# Swaps in a nanobody against a glutaredoxin

The target was glutaredoxin from Alteromonadales.

Target sequence: MNKTPTQEDSLTLYHFVGCPFCTIAISPIKKLNLNVEMRDTMQNPQYRAELVKAMGRGTVPVLKIVAKDGTEKWLPESRDIAKYLEQKYG

Starting nanobody, numbered sequentially along the chain: QVQLQESGGGLVQAGGSLRLSCAASGRTSSIASMAWFRQTPGKEREFVAAIIWSDGRTLYADSVKGRLTISRGNAKNTVSLQMNVLKPDDTAVYYCAALDGEHRGEFAYWGQGTQVTVSS

Predicted structure:
């Protein structure tokens, strides 16, 4: 498995299959071979509930970033997610 | 608040073509994307294709790439699914769906479906 040499953060993408905006975020995940847990919010009501609790709404995609020290960040907006991933791991 | 109506389903021989259409009515200004899903008896509903309303970008399931094409239709707030080189495995009820731009957590609006049957 080819990983980015410095991926120490735990990454989770909240998305659903068929969401065209989500493909913008998924593209760099695949390009950079990042290890990202995919949580489908249409198929799993619990994942939608997690997202609403964290963000106040169920809009996808959202990238959950958990640093090694446990610090959480929830990054919305597909273009911002793509930019973040390219800048940090590209 | 938004109604979706599919048309164009029917019976076709393998290798043939069909064109499905879906028209949106009601409070359509909030629609960000329209999509096609399909379902066969006993299986979960399967994503087929979607189009982003504002810029026309498309997304396809791998199983249909190169054979099925989603595009905006000729009429306002309409999408089409051009279905070529149809296979018996494409037999299903095809559903049109719409994604609300302010609540993009799910496809909130669905049509009643149109049957496509591909005979060998």
């Amino acid at each position: 498995m080819n990983k980015t040499p410095t991926q120490e953060d735990s990454l989770t993408l909240y998305h659903f299959v068929g969401c065209p905006f989500c493909t913008i975020a998924i593209s760099p995940i695949k390009k950079l071979n990042l290890n990202v847990e995919m949580r489908d919010t249409m198929q799993n009501p619990q994942y939608r509930a997690e997202l609403v609790k964290a963000m106040g709404r169920g809009t996808v995609p959202v990238l959950k970033i958990v640093a090694k020290d446990g610090t959480e960040k929830w990054l919305p907006e597909s273009r911002d997610i793509a930019k973040y991933l390219e800048q940090k791991y590209g | 608040q938004v109604q979706l109506q599919e048309s164009g389903g029917g019976l076709v021989q393998a290798g043939g073509s069909l064109r499905l259409s879906c028209a949106a009515s009601g409070r359509t200004s909030s629609i960000a994307s329209m999509a096609w899903f399909r379902q066969t008896p006993g299986k979960e509903r399967e994503f087929v294709a979607a189009i982003i309303w504002s810029d026309g970008r498309t997304l396809y399931a791998d199983s249909v790439k190169g054979r099925l094409t989603i595009s905006r239709g000729n009429a306002k707030n309409t999408v089409s699914l051009q279905m070529n080189v149809l296979k018996p495995d494409d037999t299903a009820v095809y559903y049109c769906a719409a994604l609300d731009g302010e609540h993009r957590g799910e496809f909130a609006y669905w049509g009643q479906g149109t049957q496509v049957t591909v005979s060998s």

All structures and binding outcomes here were predicted by computation, and none was measured in an assay.

## Trial 1: A50L and I52V

Together, the CDR2 swaps A50L and I52V scored level with the starting design, which remained the incumbent. Ala50 had grazed target Gly18 and Pro20, and Ile52 had rested on Pro20. The variant bound in a different predicted pose, with Leu50 against target Phe16 and Val52 just reaching Gly18, so one nonpolar contact may have replaced another.

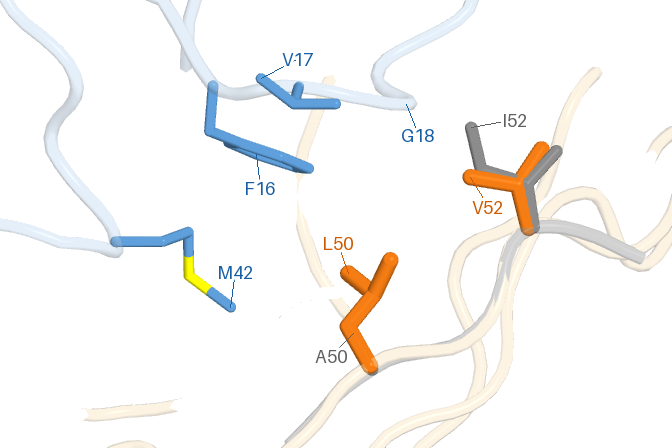
A50L and I52V near target Phe16 and Gly18, with the old binder laid onto the new pose, old side chains gray, new ones orange and target residues blue. Only one of the repeated predictions is pictured each time, with dashes for its possible hydrogen bonds; the description keeps to bonds found in a majority of the models.

## Trial 2: L99S and G105W

Pairing L99S with G105W in CDR3 scored below the incumbent. Leu99 had leaned on target Phe21, while Gly105 lay loosely beside target Thr41, Gly58 and their neighbors. The variant could not be placed reliably. Serine may have given up useful nonpolar surface, or tryptophan may have been too bulky.

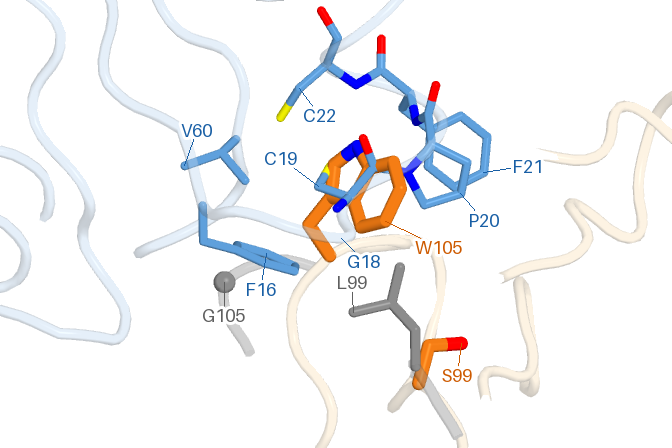
G105W and L99S overlaid on the earlier pose, near target Phe16, Phe21 and Val60.

## Trial 3: D55G and L99S

The combination of D55G and L99S scored below the incumbent. Its binding mode was uncertain. Since Asp55 in CDR2 had made no consistent contact, loss of the leucine against target Phe21 seemed the likelier cause, although glycine could also have loosened CDR2.

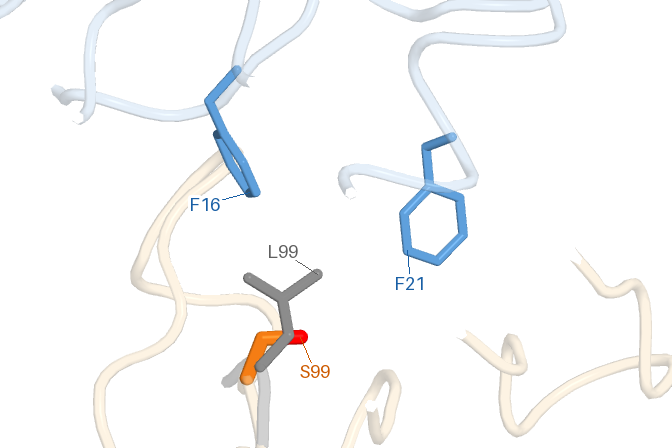
L99S overlaid on the earlier pose, beside target Phe16 and Phe21.

## Trial 4: A32P and S33D

With A32P and S33D in CDR1, the nanobody scored below the incumbent. Ala32 had sat against target Phe21 and Ser33 against target Pro20, and no dependable pose emerged without them. Proline might have strained the loop, or aspartate might have been costly to bury against a nonpolar ring.

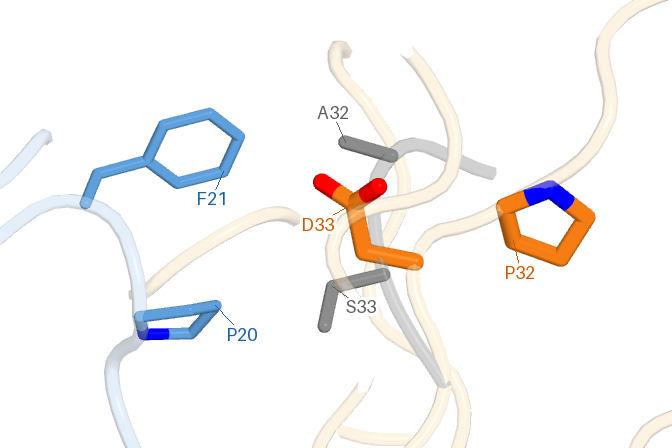
S33D and A32P overlaid on the earlier pose, beside target Pro20 and Phe21.

## Trial 5: L99I

The single swap L99I scored about even with the incumbent and was not kept. Isoleucine preserved the contact with target Phe21 and also reached Phe16, suggesting that a similar hydrocarbon could serve here. Binder Arg104 lost its salt bridge to target Glu77, which either mattered little or offset the gain.

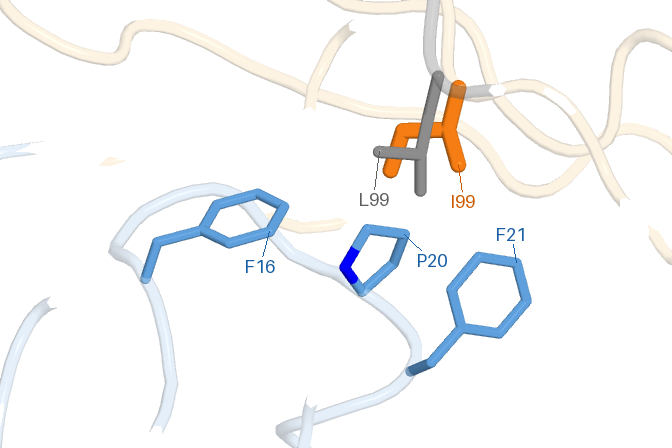
L99I beside target Phe16, Pro20 and Phe21.

## Trial 6: A32V, L99D and G101A

A variant carrying A32V, L99D and G101A scored below the incumbent. Ala32 and Leu99 had both touched target Phe21, while Gly101 had no regular partner. A carboxylate facing that ring was a plausible liability, but the pose was unresolved and the swaps could not be separated.

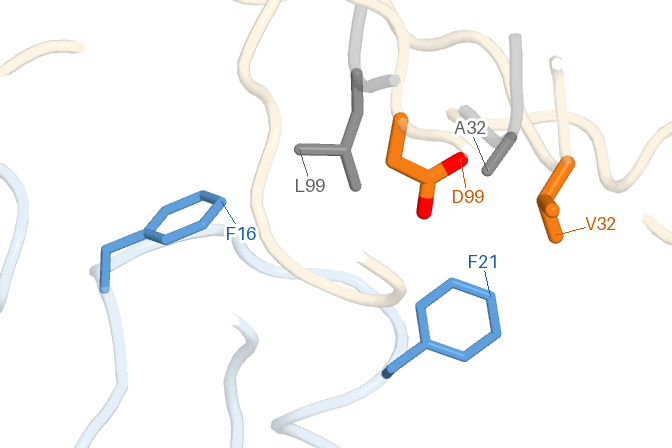
L99D and A32V near target Phe16 and Phe21.

## Trial 7: L99N and F107L

The CDR3 swaps L99N and F107L scored below the incumbent. Leu99 had covered target Phe21, and Phe107 had lain against target Phe16 and Gly18. An amide and a smaller aliphatic group probably thinned this hydrophobic cover, though there was no trustworthy pose to confirm it.

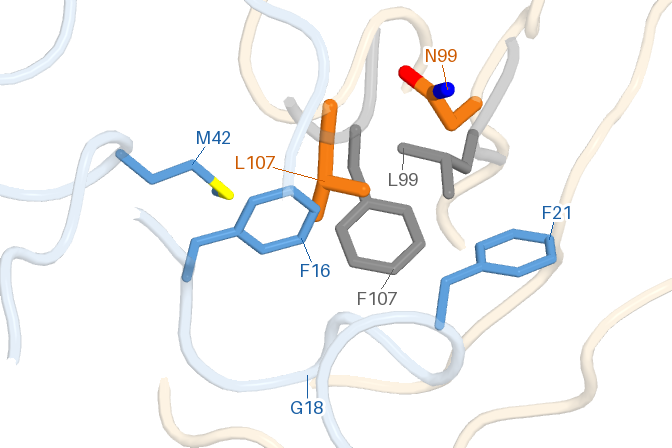
L99N and F107L overlaid on the earlier pose, near target Phe16, Gly18 and Phe21.

## Trial 8: L99V, G105N and F107E

Combined, L99V, G105N and F107E scored below the incumbent. The new contacts were uncertain. Valine shortened the reach toward target Phe21, asparagine added bulk near target Gly58, and glutamate replaced the ring beside target Phe16 with a charge. Any of these could have hurt.

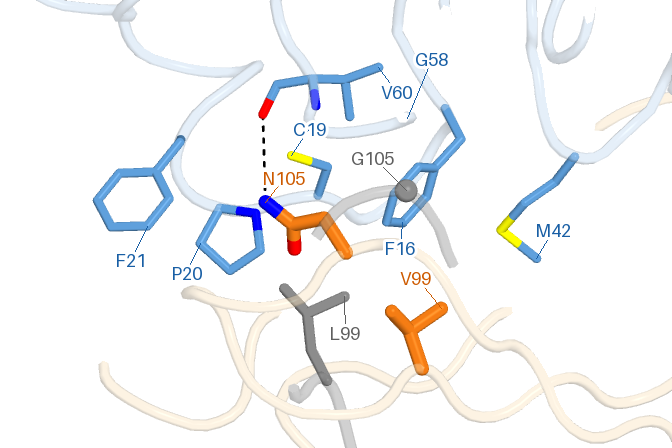
G105N and L99V near target Phe16, Phe21 and Gly58.

## Trial 9: R57S and L99D

R57S with L99D scored below the incumbent. The variant found no convincing pose. Binder Arg57 in CDR2 had only skimmed target Ile24, so suspicion again fell on the loss of Leu99 against target Phe21, although no polar replacement had been tested alone.

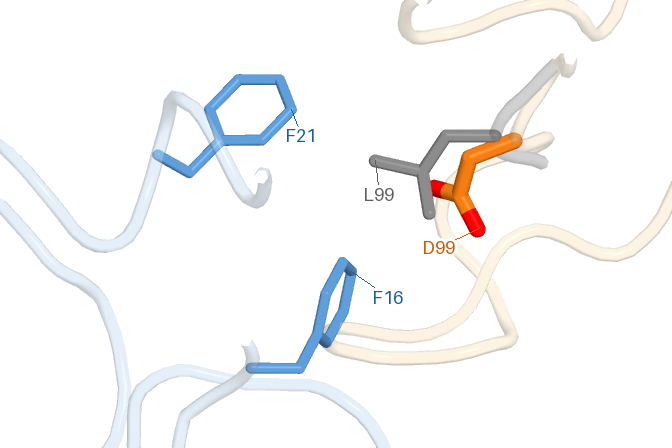
L99D overlaid on the earlier pose, beside target Phe16 and Phe21.

## Trial 10: R57K

On its own, R57K scored above the incumbent and took its place. The swap kept the positive charge and traded a glancing contact with target Ile24 for an equally faint one with Thr23. These contacts did not explain the gain.

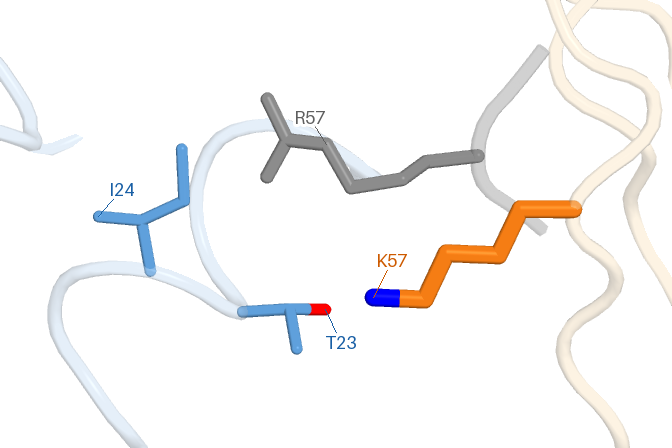
R57K beside target Thr23 and Ile24.

## Trial 11: L59H, R104H and E106D

With L59H, R104H and E106D, the design scored far below the incumbent. Leu59 in CDR2 had rested on target Gly18, Arg104 had lain along target Phe21, and Glu106 had brushed target Phe16, Met42 and Arg48. No reliable pose remained. The histidines may have fitted poorly where aliphatic carbons had served, and aspartate had less reach than glutamate.

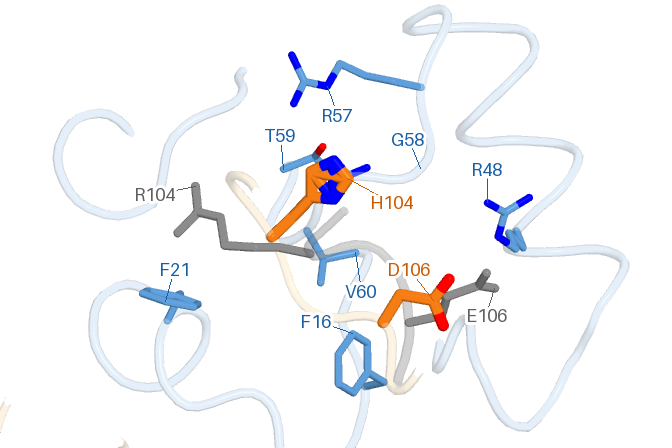
R104H and E106D overlaid on the earlier pose, near target Phe16, Phe21 and Arg48.

## Trial 12: G105S, E106Y and F107Y

The adjacent swaps G105S, E106Y and F107Y scored far above the incumbent and were all carried forward. Where Gly105 had made only fleeting contacts, Ser105 hydrogen-bonded through its backbone to target Thr41 and the backbone of Gly58. Its hydroxyl also bonded to that glycine's backbone, and the residue nestled against target Arg48.

Tyr106 settled onto target Met42 and Arg48, which glutamate had merely brushed, and their long side chains suited a flat ring. Tyr107 kept an aromatic face on target Phe16, reached Met42 and hydrogen-bonded to the backbone of Gly18. Added packing and hydrogen bonds probably drove the gain, but no swap could be credited alone.

Elsewhere, binder Ala50 and Ile52 gained contacts with target Pro20 and Phe21, respectively, while binder Ser33 left Pro20 and Phe47 left target Val17. Binder Lys57 came near the similarly charged target Arg79.

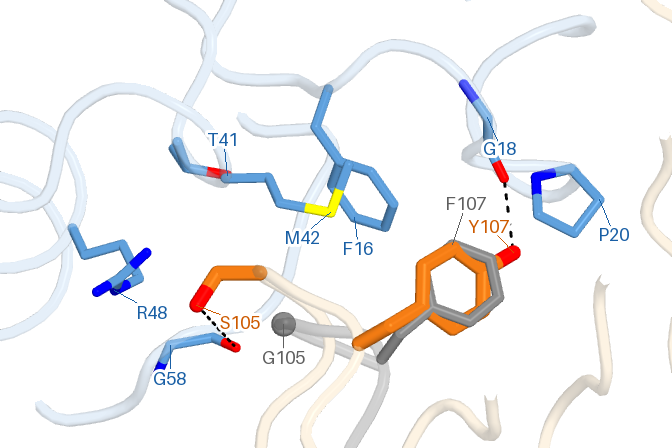
G105S and F107Y among target Phe16, Gly18, Thr41, Met42, Arg48 and Gly58.

## Trial 13: S105G and Y106E

The reversions S105G and Y106E scored far below the incumbent. The serine's hydrogen bonds and the tyrosine's packing gave way to marginal contacts. Binder Phe37 also lost target Met42, Leu99 lost target Phe16, and Arg104 lost a backbone hydrogen bond to target Gly58. Tyr107 was therefore insufficient by itself, and Ser105, Tyr106 or both appeared to seat the loop.

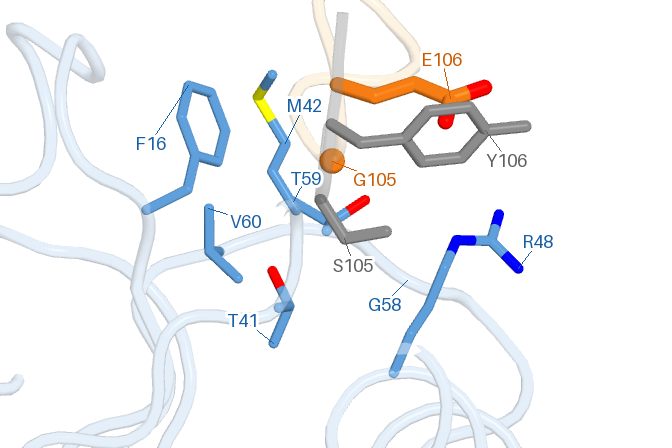
S105G and Y106E near target Thr41, Met42, Arg48 and Gly58.

## Trial 14: L59W

The lone swap L59W scored far below the incumbent. Leucine had fitted against target Gly18, Pro20 and Thr23. Tryptophan kept the latter two and hydrogen-bonded to the backbone of Pro20, while the packing against Gly18 passed to binder Tyr107. These contacts did not account for so large a drop, though the indole may have been too big for the site.

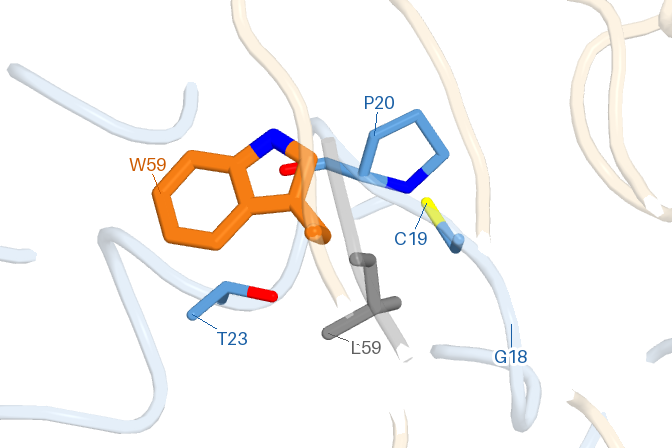
L59W beside target Gly18, Pro20 and Thr23.

## Trial 15: A50S and G101P

A50S together with G101P scored below the incumbent. Ser50 retained alanine's contact with target Pro20 and added a hydrogen bond to the backbone of Gly18, while Pro101 lost glycine's faint contact with target Arg57. Binder Phe47 regained target Val17, and binder His103 bonded to the backbone of target Gly58. The cost of burying a hydroxyl or stiffening CDR3 may have outweighed these additions.

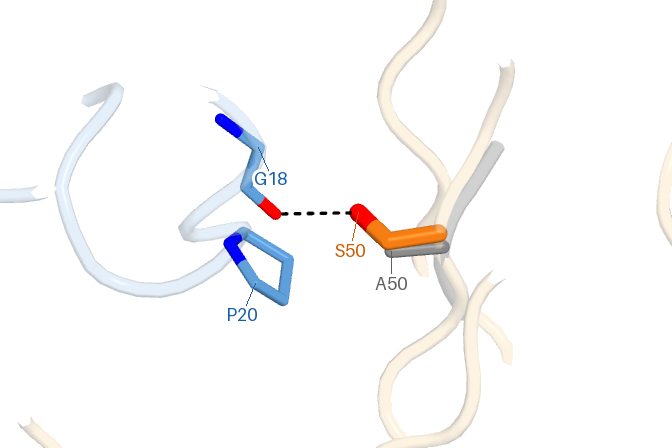
A50S beside target Gly18 and Pro20.

## Trial 16: A32L and G101S

Carrying A32L and G101S, the nanobody scored above the incumbent and replaced it. Leu32 met target Phe21 as alanine had, perhaps covering more of the ring, while Ser101 made no lasting contact. Binder Tyr107 gained packing against target Gly18, and Arg104 gave up target Phe21 and its backbone bond to Gly58. Leucine offered the simpler explanation, but serine could have reshaped CDR3.

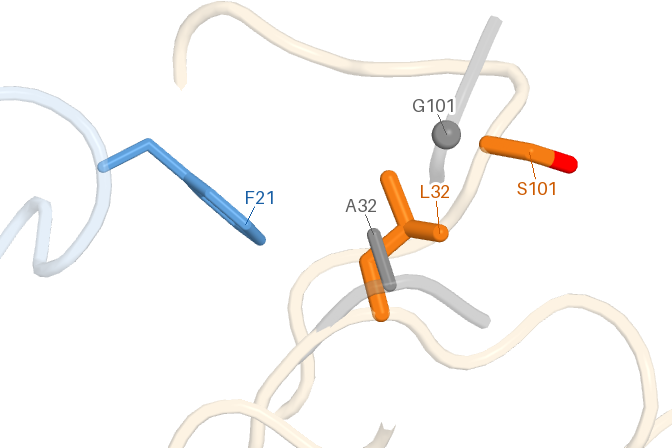
A32L and G101S with target Phe21.

## Trial 17: L32F, L99K and Y106F

The set L32F, L99K and Y106F scored far below the incumbent. Its placement was unresolved. Lysine brought a charge where Leu99 had bridged target Phe16 and Phe21, which seemed the likeliest problem. Phe32 might also have crowded target Phe21, and Phe106 lacked the hydroxyl of the tyrosine that had lain on target Met42 and Arg48.

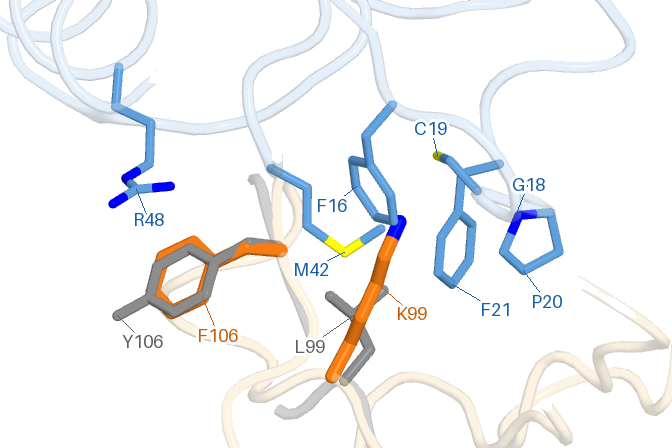
Y106F and L99K overlaid on the earlier pose, near target Phe16, Phe21, Met42 and Arg48.

## Trial 18: A50L and R104N

With A50L and R104N, the variant scored far below the incumbent. Ala50 had abutted target Pro20, while Arg104 had lain against target Thr59 and shared a backbone hydrogen bond with Val60. No clear pose emerged, but asparagine may have been too short to support that arrangement. Leu50 had been tolerated in trial 1, though in another pose, and might have crowded this one.

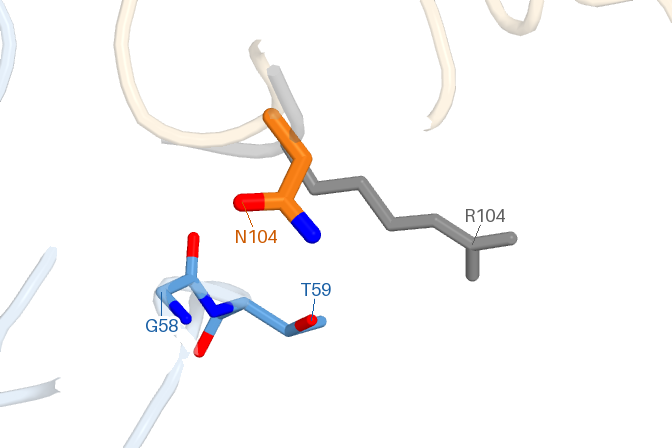
R104N overlaid on the earlier pose, beside target Gly58 and Thr59.

## What the predictions favored

The best design came from trial 16 and carried A32L, R57K, G101S, G105S, E106Y and F107Y. It scored far above the start, and its interface was predicted with confidence.

Final sequence: QVQLQESGGGLVQAGGSLRLSCAASGRTSSILSMAWFRQTPGKEREFVAAIIWSDGKTLYADSVKGRLTISRGNAKNTVSLQMNVLKPDDTAVYYCAALDSEHRSYYAYWGQGTQVTVSS

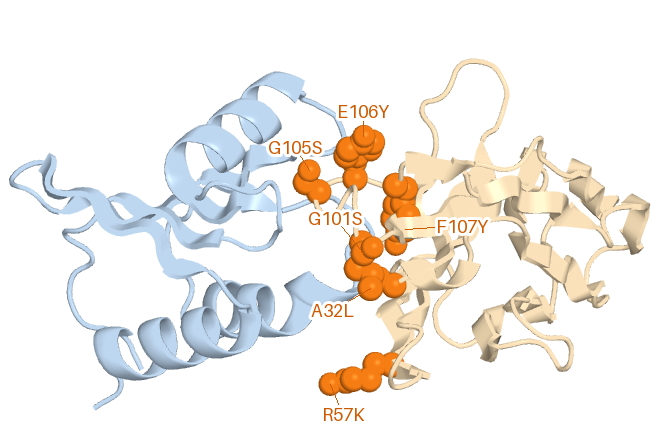
The final complex, with the target pale blue, the binder pale orange and side chains that differ from the start as orange spheres.

The predictions favored nonpolar cover over target Phe16, Pro20 and Phe21, supplied by binder Leu32, Ile52, a small Ala50 and leucine at 99, where isoleucine was also tolerated. Leucine suited binder position 59, against target Gly18, Pro20 and Thr23. Framework Phe37 and Phe47 added contacts with target Met42 and Gly18, respectively.

In CDR3, they favored Arg104 along target Thr59 and Val60, a small hydrogen-bonding Ser105 at target Thr41 and Gly58, and tyrosines at 106 and 107 spanning target Arg48, Met42, Phe16 and Gly18. Lysine was preferred to arginine at binder position 57, for no evident structural reason.

They disfavored tryptophan at binder position 59 and the joint removal of Ser105 and Tyr106. Variants with a polar or charged residue at 99, a shorter one at 104 or a nonaromatic one at 107 also scored below the incumbent, though always alongside other swaps. An extra hydrogen bond did not by itself ensure better predicted binding.